# A nanobody at the tryptophan loop of a Lactobacillales protein

A tryptophan, set in a loop just after two arginines and a proline, was the landmark of this binding site. It belonged to our target, a divergent 4Fe-4S mono-cluster domain-containing protein from Lactobacillales.

The target sequence was: MDNSKINNQAATDENLEQAGYRRYRGKEMDIYYNAQICEHAGECVRGNAAVWEVGRRPWILPDNGEKIDNQAIINRCPSGALKFIK

The starting nanobody was: ELQLVESGGGLVQAGGSLTVSCAASGRTDSIIIMAWSRQAPGKERELVAGILSTGIAGYADTVKGRFTISRDNAKNTLYLQMNSLKPEDTAMYYCAAMTREATGYGDDYNYWGQGTQVTVSG

The two are predicted to dock like this:
């Protein structure tokens, strides 16, 4: 699934914010998460617990993983709850 | 709406153990993550443990190996078993939830309990 897009358009901070995604900032990339869509938060935690960790605040820290690896994990999420901007 | 009520706090000697509980009621089907946070006097609130409805749990480094978070989905009750307690663990312990209603603004955890005091002496 291409989670660099939303509604068949390139994802931007503006269109993700309007769709209810929360921005988790990193130096190399940001990760956007929409709790209303989330069905299987366990998939990303299993993908990289350094990035997706439920015992901390914020629970998503993009810089704890490599950009390419993060994007691959996000693209495996079938619900579209996770997005990134190319 | 969702309500969270903690219990089980108290006074315990260093090296001792204590379990705190959090009863969730109301819209409990919207919960994605439940967590325990704590705040010591003069310090920032810190998350110590979190758990998904599937049972996947995570811990802050300061409590790993000593604390165990667990969840009884049938009772909608969250637990924190605290072992090998230290005076540094003295804090108000808060139950928190991240629900589907959480927005892109503010804290991830949008529901909080009133807290239960844990005091570790010695």
């Amino acid at each position: 699934m291409d989670n660099s897009k939303i509604n068949n358009q390139a994802a931007t901070d503006e269109n993700l914010e309007q769709a209810g995604y929360r921005r988790y900032r990193g130096k190399e990339m940001d990760i956007y998460y929409n709790a209303q869509i989330c069905e299987h938060a366990g998939e990303c935690v299993r993908g990289n617990a350094a990035v997706w960790e439920v015992g901390r605040r914020p629970w998503i820290l993009p810089d704890n993983g490599e950009k390419i690896d993060n994007q691959a994990i996000i693209n495996r999420c079938p619900s579209g709850a996770l997005k990134f901007i190319k | 709406e969702l309500q969270l009520v903690e219990s089980g706090g108290g006074l315990v000697q260093a090296g001792g153990s204590l379990t705190v509980s959090c009863a969730a009621s109301g819209r409990t089907d919207s919960i994605i993550i439940m967590a325990w946070s704590r705040q010591a006097p003069g310090k920032e609130r810190e998350l110590v443990a979190g758990i998904l409805s599937t049972g996947i749990a995570g811990y802050a480094d300061t409590v790993k190996g000593r604390f165990t978070i667990s969840r009884d989905n049938a009772k909608n009750t969250l637990y924190l078993q605290m072992n090998s307690l230290k005076p540094e663990d003295t804090a108000m312990y808060y139950c928190a939830a991240m629900t589907r209603e959480a927005t892109g603004y503010g804290d991830d955890y949008n529901y909080w309990g009133q807290g239960t005091q844990v005091t570790v002496s010695g």

Every structure here was predicted, and the effect of each mutation was computed, not measured. Numbering runs sequentially along each chain and follows no antibody scheme.

In the starting model, the binder's Ile33 in CDR1 and Met98 in CDR3 lay against that tryptophan, Trp59. CDR2 covered target Ala41, Gly42 and Val54, while CDR3 also reached target Glu17, Arg22, Tyr24 and Arg57.

## CDR3 and its neighbouring loops

The first step, Y105W, performed about as well as the starting design in silico and was not kept. The CDR3 tyrosine had rested against target Glu17 and hydrogen-bonded to it, whereas tryptophan only grazed it. That bond apparently contributed little.

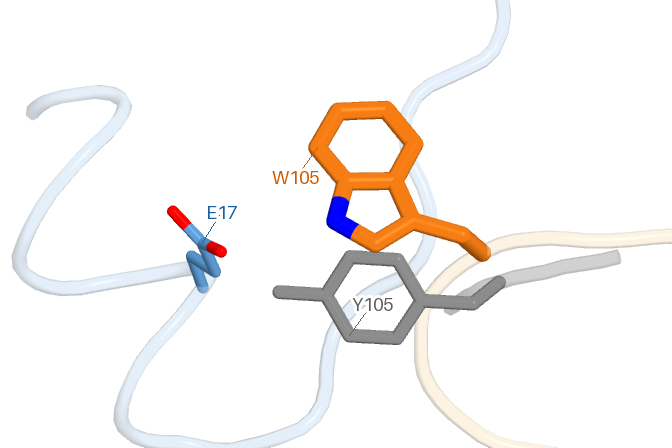
Y105W beside target Glu17, with the old side chain in gray, the new one in orange and the target in blue. These views use one predicted model apiece and draw its polar contacts as dashes; the text follows the consensus of the predictions, so the two can differ.

Next came I33Y, R100L and G106Y, which together underperformed in silico. Binder Ile33 had touched target Val54 and Trp59, Arg100 had bonded to the backbone of target Cys38, and the Gly106 backbone had bonded to target Arg22. The variant could not be placed reliably, so crowding by the new rings and loss of the arginine's bond are only possible explanations.

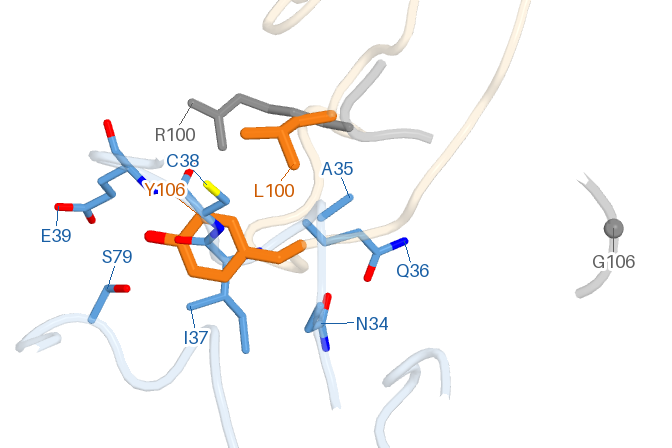
G106Y and R100L laid onto the earlier pose, with target Asn34 through Glu39 and Ser79.

The combination of G50D, T99F and Y109E also underperformed the start. Gly50 in CDR2 had skimmed target Val54 and Gly55. In CDR3, Thr99 had brushed target Ala35, and Tyr109 had bonded to the backbone of target Val54. No dependable pose emerged, though two new acids might be poorly accommodated beside a valine and a glycine.

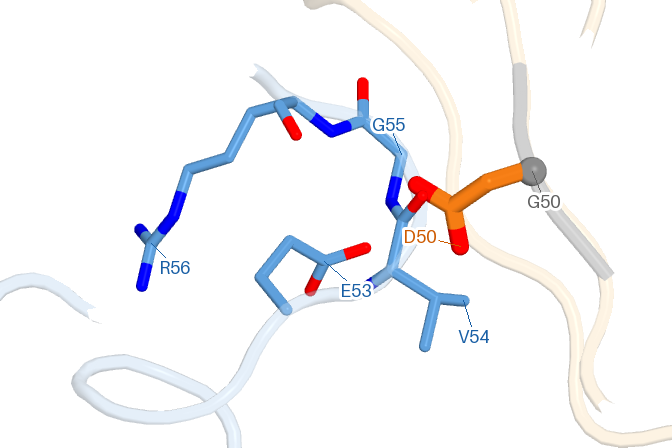
G50D laid onto the earlier pose, with target Glu53, Val54, Gly55 and Arg56.

With I56L, T99N and T103R, the design again underperformed in silico. Ile56 in CDR2 had sat against target Gly42 in a helix, while binder Thr99 and Thr103 had hardly reached the target. The new arrangement was uncertain, and the old contacts did not single out a cause.

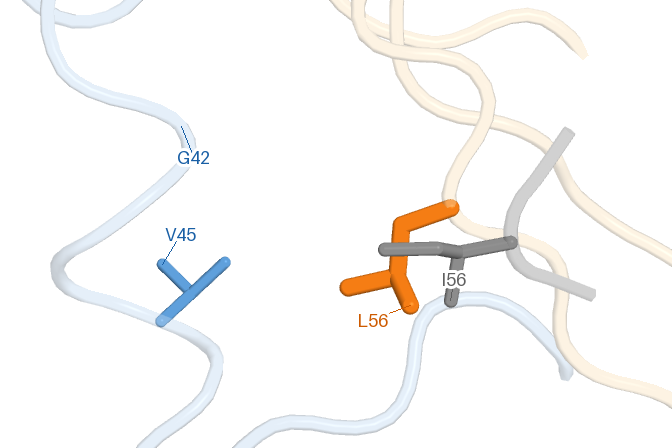
I56L with target Gly42 and Val45.

## Around target Arg22, Tyr24 and Trp59

The fifth step combined T54A, G58S and D108E, and it underperformed. In CDR2, Thr54 had made no steady contact and Gly58 only light ones. Asp108 in CDR3, however, had formed a salt bridge with target Arg22 and hydrogen bonds to target Tyr24 and the Trp59 backbone. With no trustworthy pose, the loss could not be assigned to any one mutation.

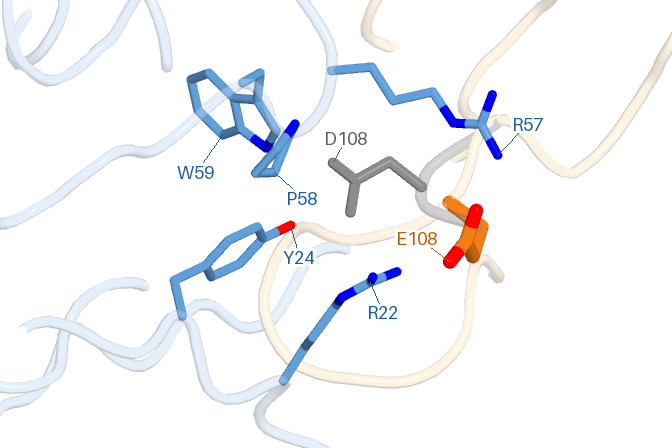
D108E laid onto the earlier pose, with target Arg22, Tyr24 and Arg57 through Trp59.

A variant carrying I32W, D108F and Y109W underperformed as well. Binder Ile32 in CDR1 had leaned on target Ala35, and the other two positions had supplied hydrogen bonds. Phenylalanine cannot reproduce the polar bonds of aspartate, which may have mattered, but the model left the new contacts unresolved.

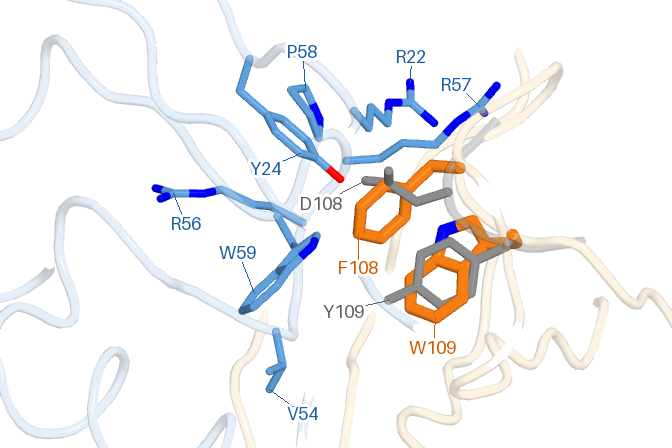
D108F and Y109W laid onto the earlier pose, with target Arg22, Tyr24, Val54, Arg57 and Trp59.

On its own, D108T underperformed in silico. This one change left the binder without a well-defined placement. Threonine is uncharged and has less reach than aspartate, so the likely inference is that target Arg22, Tyr24 and the Trp59 backbone favored a carboxylate between them.

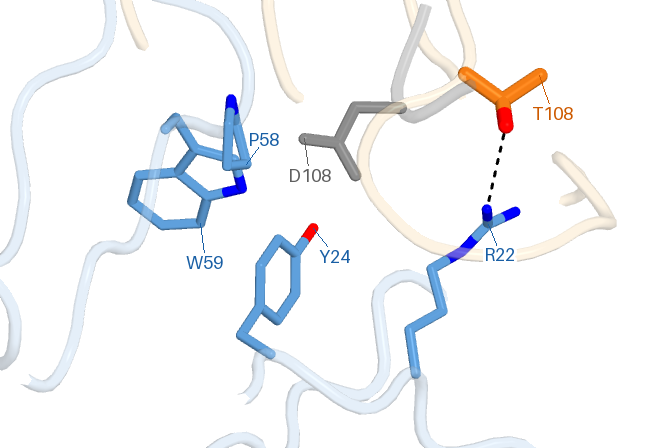
D108T with target Arg22, Tyr24, Pro58 and Trp59.

Then I33L, G58Q and G104K together underperformed, leaving the start as the best design so far. Leucine reshaped the side chain that had met target Val54 and Trp59. Binder Gly58 had skirted target Glu53 through Gly55, and Gly104 had skirted target Gly20 through Arg22. Long side chains may not have fitted there, although the pose was too uncertain to tell.

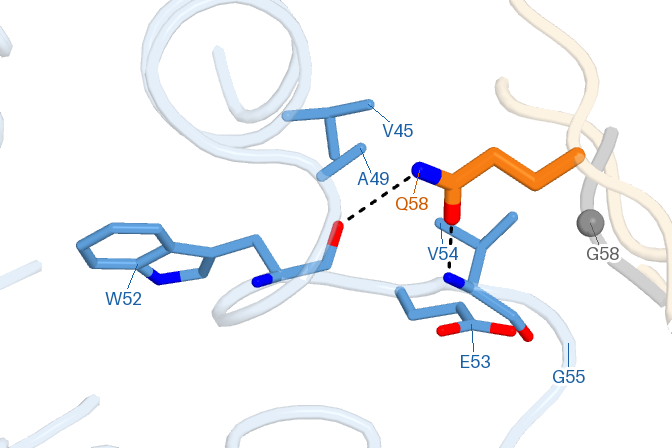
G58Q with target Val45, Ala49 and Trp52 through Gly55.

The single mutation G104P outperformed the start in silico and was carried forward. Where glycine had made only glancing contact, the CDR3 proline settled against target Arg22. In this model the binder's Thr103 backbone also bonded to that arginine. Proline adds a small nonpolar surface and restricts the backbone, and either could have helped.

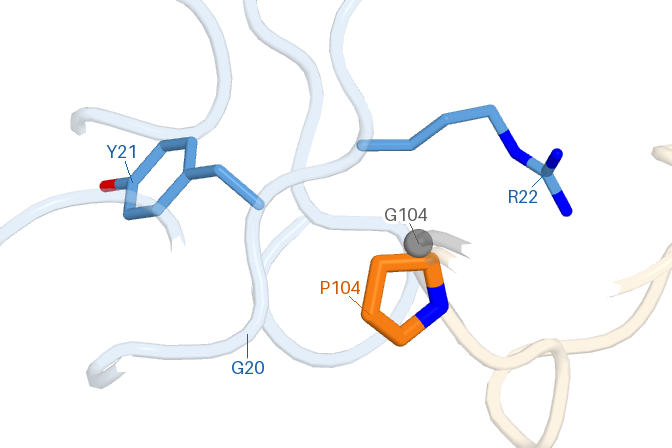
G104P with target Gly20, Tyr21 and Arg22.

## The target's helices and the span of CDR3

Added to the proline design, T54V came out about level and was not retained. The CDR2 threonine had lacked a steady partner, and valine just brushed target Arg46, while binder Asp108 lost its packing against target Trp59. Binder position 54 seemed peripheral.

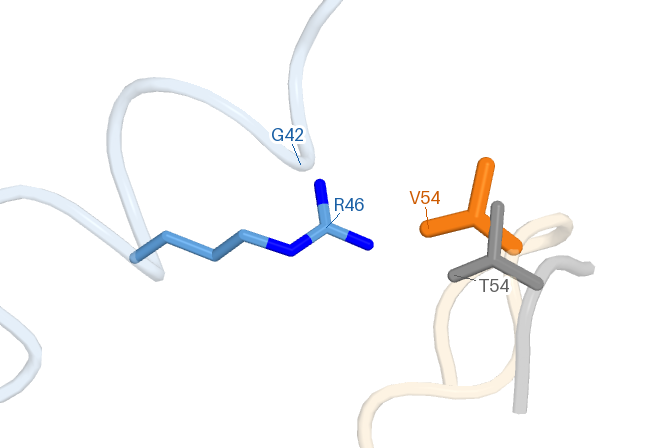
T54V with target Gly42 and Arg46.

R100K likewise roughly matched the best design so far, which stayed unchanged. Lysine preserved this CDR3 position's contact with target Ala35 but gave up the hydrogen bond to the Cys38 backbone, suggesting that the bond was dispensable.

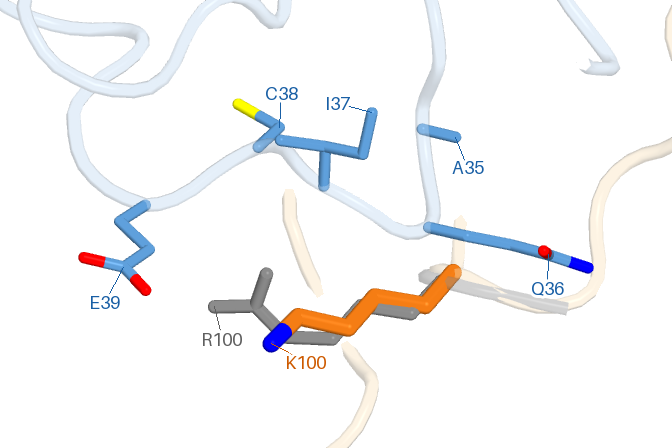
R100K with target Ala35 through Glu39.

Together, A57T, T103S and D108Y underperformed by a wide margin. Ala57 in CDR2 had scarcely met target Val54, and binder Thr103 had bonded through its backbone, as serine could in principle. Replacing the carboxylate at 108 with a bulky ring was the likeliest cause, but it was not isolated and the variant had no reliable pose.

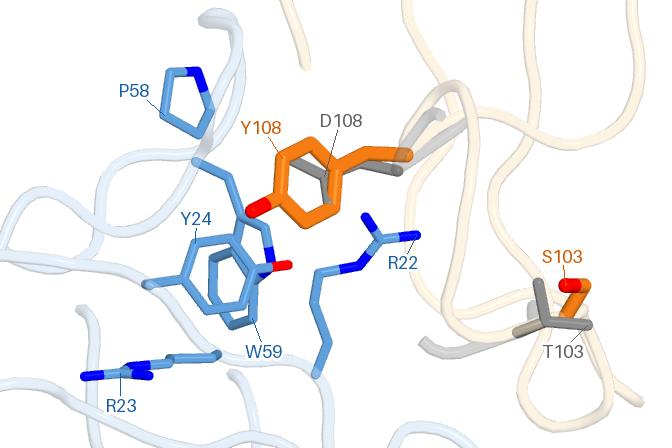
D108Y and T103S laid onto the earlier pose, with target Arg22 through Tyr24, Pro58 and Trp59.

The next step combined R100K, Y105K and D108E, and it far outperformed the proline design in silico, becoming the best design so far. Binder Lys100 lay against target Gln36, and Lys105 formed a salt bridge with target Glu17 in place of the tyrosine's hydrogen bond. Binder Glu108 kept the bonds to target Tyr24 and the Trp59 backbone and nestled among Arg22, Tyr24, Pro58 and Trp59, though without the former salt bridge. Elsewhere, binder Ile32 gained target Cys38 and Pro104 gained target Tyr21, while Met98 left target Tyr33.

The new charge pair and the longer acid were both plausible contributors, but neither was tested alone. Recall that D108E had also appeared in a variant that underperformed, so its value may have depended on its companions.

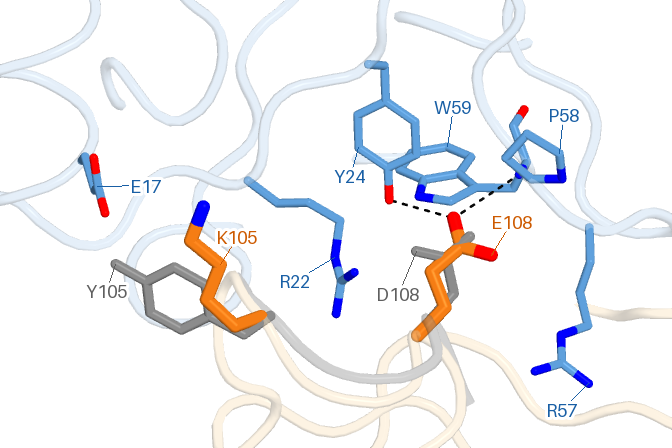
D108E and Y105K with target Glu17, Arg22, Tyr24 and Arg57 through Trp59.

## CDR3 at the arginines, CDR1 at target Ala35

On this new background, G106L underperformed heavily in silico. The CDR3 backbone still bonded to target Arg22, and binder Met98 regained target Tyr33. However, binder Ile32 lost target Cys38, and Ile56 lost target Gly42 and Val45. These distant losses suggested that glycine allowed a loop shape that seated the other CDRs.

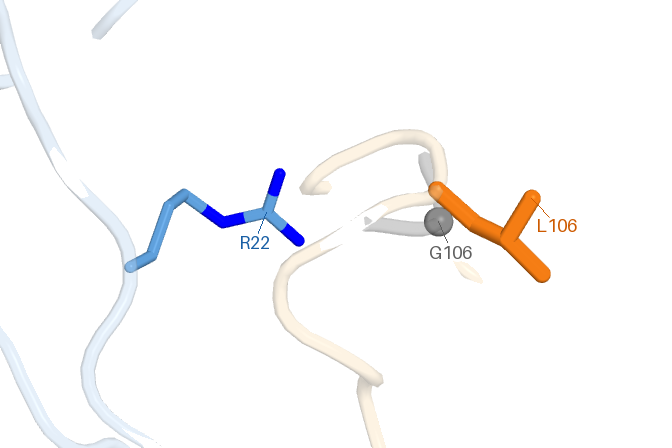
G106L with target Arg22.

The set of K100H, D107Y and E108F also far underperformed, and the binder adopted a different pose. Its His100 moved from target Gln36 to Ile68 and Asp69. Tyr107 merely grazed target Arg76, where aspartate had paired with Arg57, and Phe108 lay against target Ile73 and Arg76. Removing both acids probably cost CDR3 its match to the original basic patch.

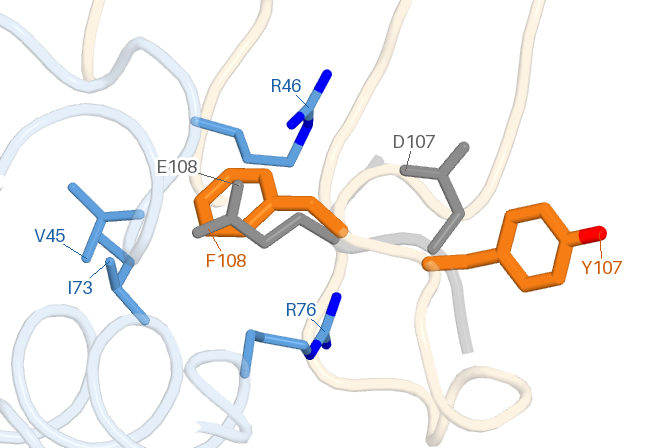
E108F and D107Y, with the old binder laid onto the new pose, beside target Val45, Arg46, Ile73 and Arg76.

I32T underperformed the best design so far in silico. The CDR1 isoleucine had fitted against target Ala35 and Cys38, but the smaller, more polar threonine only skimmed Tyr33 and Ala35. Binder Met98 lost its packing with target Trp59, as did Pro104 with target Arg22. A new backbone bond from binder Asp107 to that arginine apparently did not compensate.

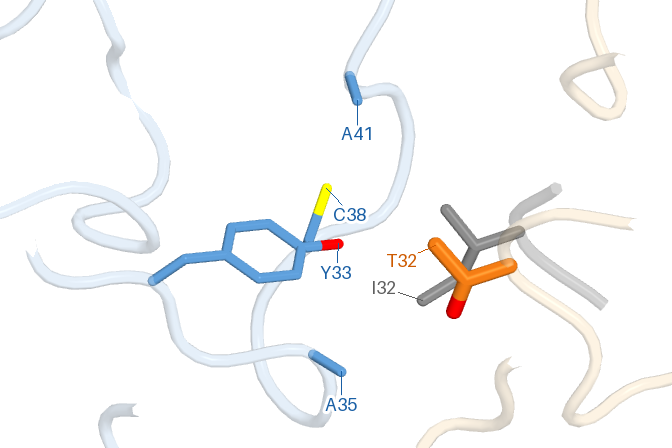
I32T with target Tyr33, Ala35, Cys38 and Ala41.

## The interface as a whole

The best design overall carried R100K, G104P, Y105K and D108E. It far outperformed the start in silico, and its interface was predicted with moderate confidence.

Its sequence was: ELQLVESGGGLVQAGGSLTVSCAASGRTDSIIIMAWSRQAPGKERELVAGILSTGIAGYADTVKGRFTISRDNAKNTLYLQMNSLKPEDTAMYYCAAMTKEATPKGDEYNYWGQGTQVTVSG

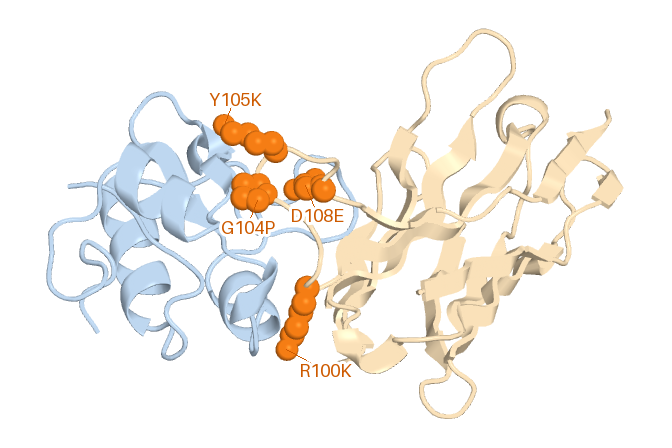
The whole final complex, with the target in pale blue, the binder in pale orange and side chains that differ from the start as orange spheres.

So what did this target want from a binder? The predictions favored an acid at binder position 108, bonded to target Tyr24 and the Trp59 backbone, with Asp107 beside it pairing with target Arg57. They favored proline at 104 and glycine at 106, along the stretch of CDR3 backbone that met target Arg22. Lysine at 105, opposite target Glu17, and glutamate at 108 were favored as part of a combination.

Around that polar centre, the favored models kept nonpolar side chains at binder Ile32, Ile33, framework Leu47, Leu52, Ile56 and Met98, although only Ile32 was tested alone. Binder position 54 tolerated valine, and position 100 accepted either arginine or lysine. The predictions argued against removing the acid at 108, putting a bulky residue at 106, or trading the isoleucine at 32 for a small polar side chain.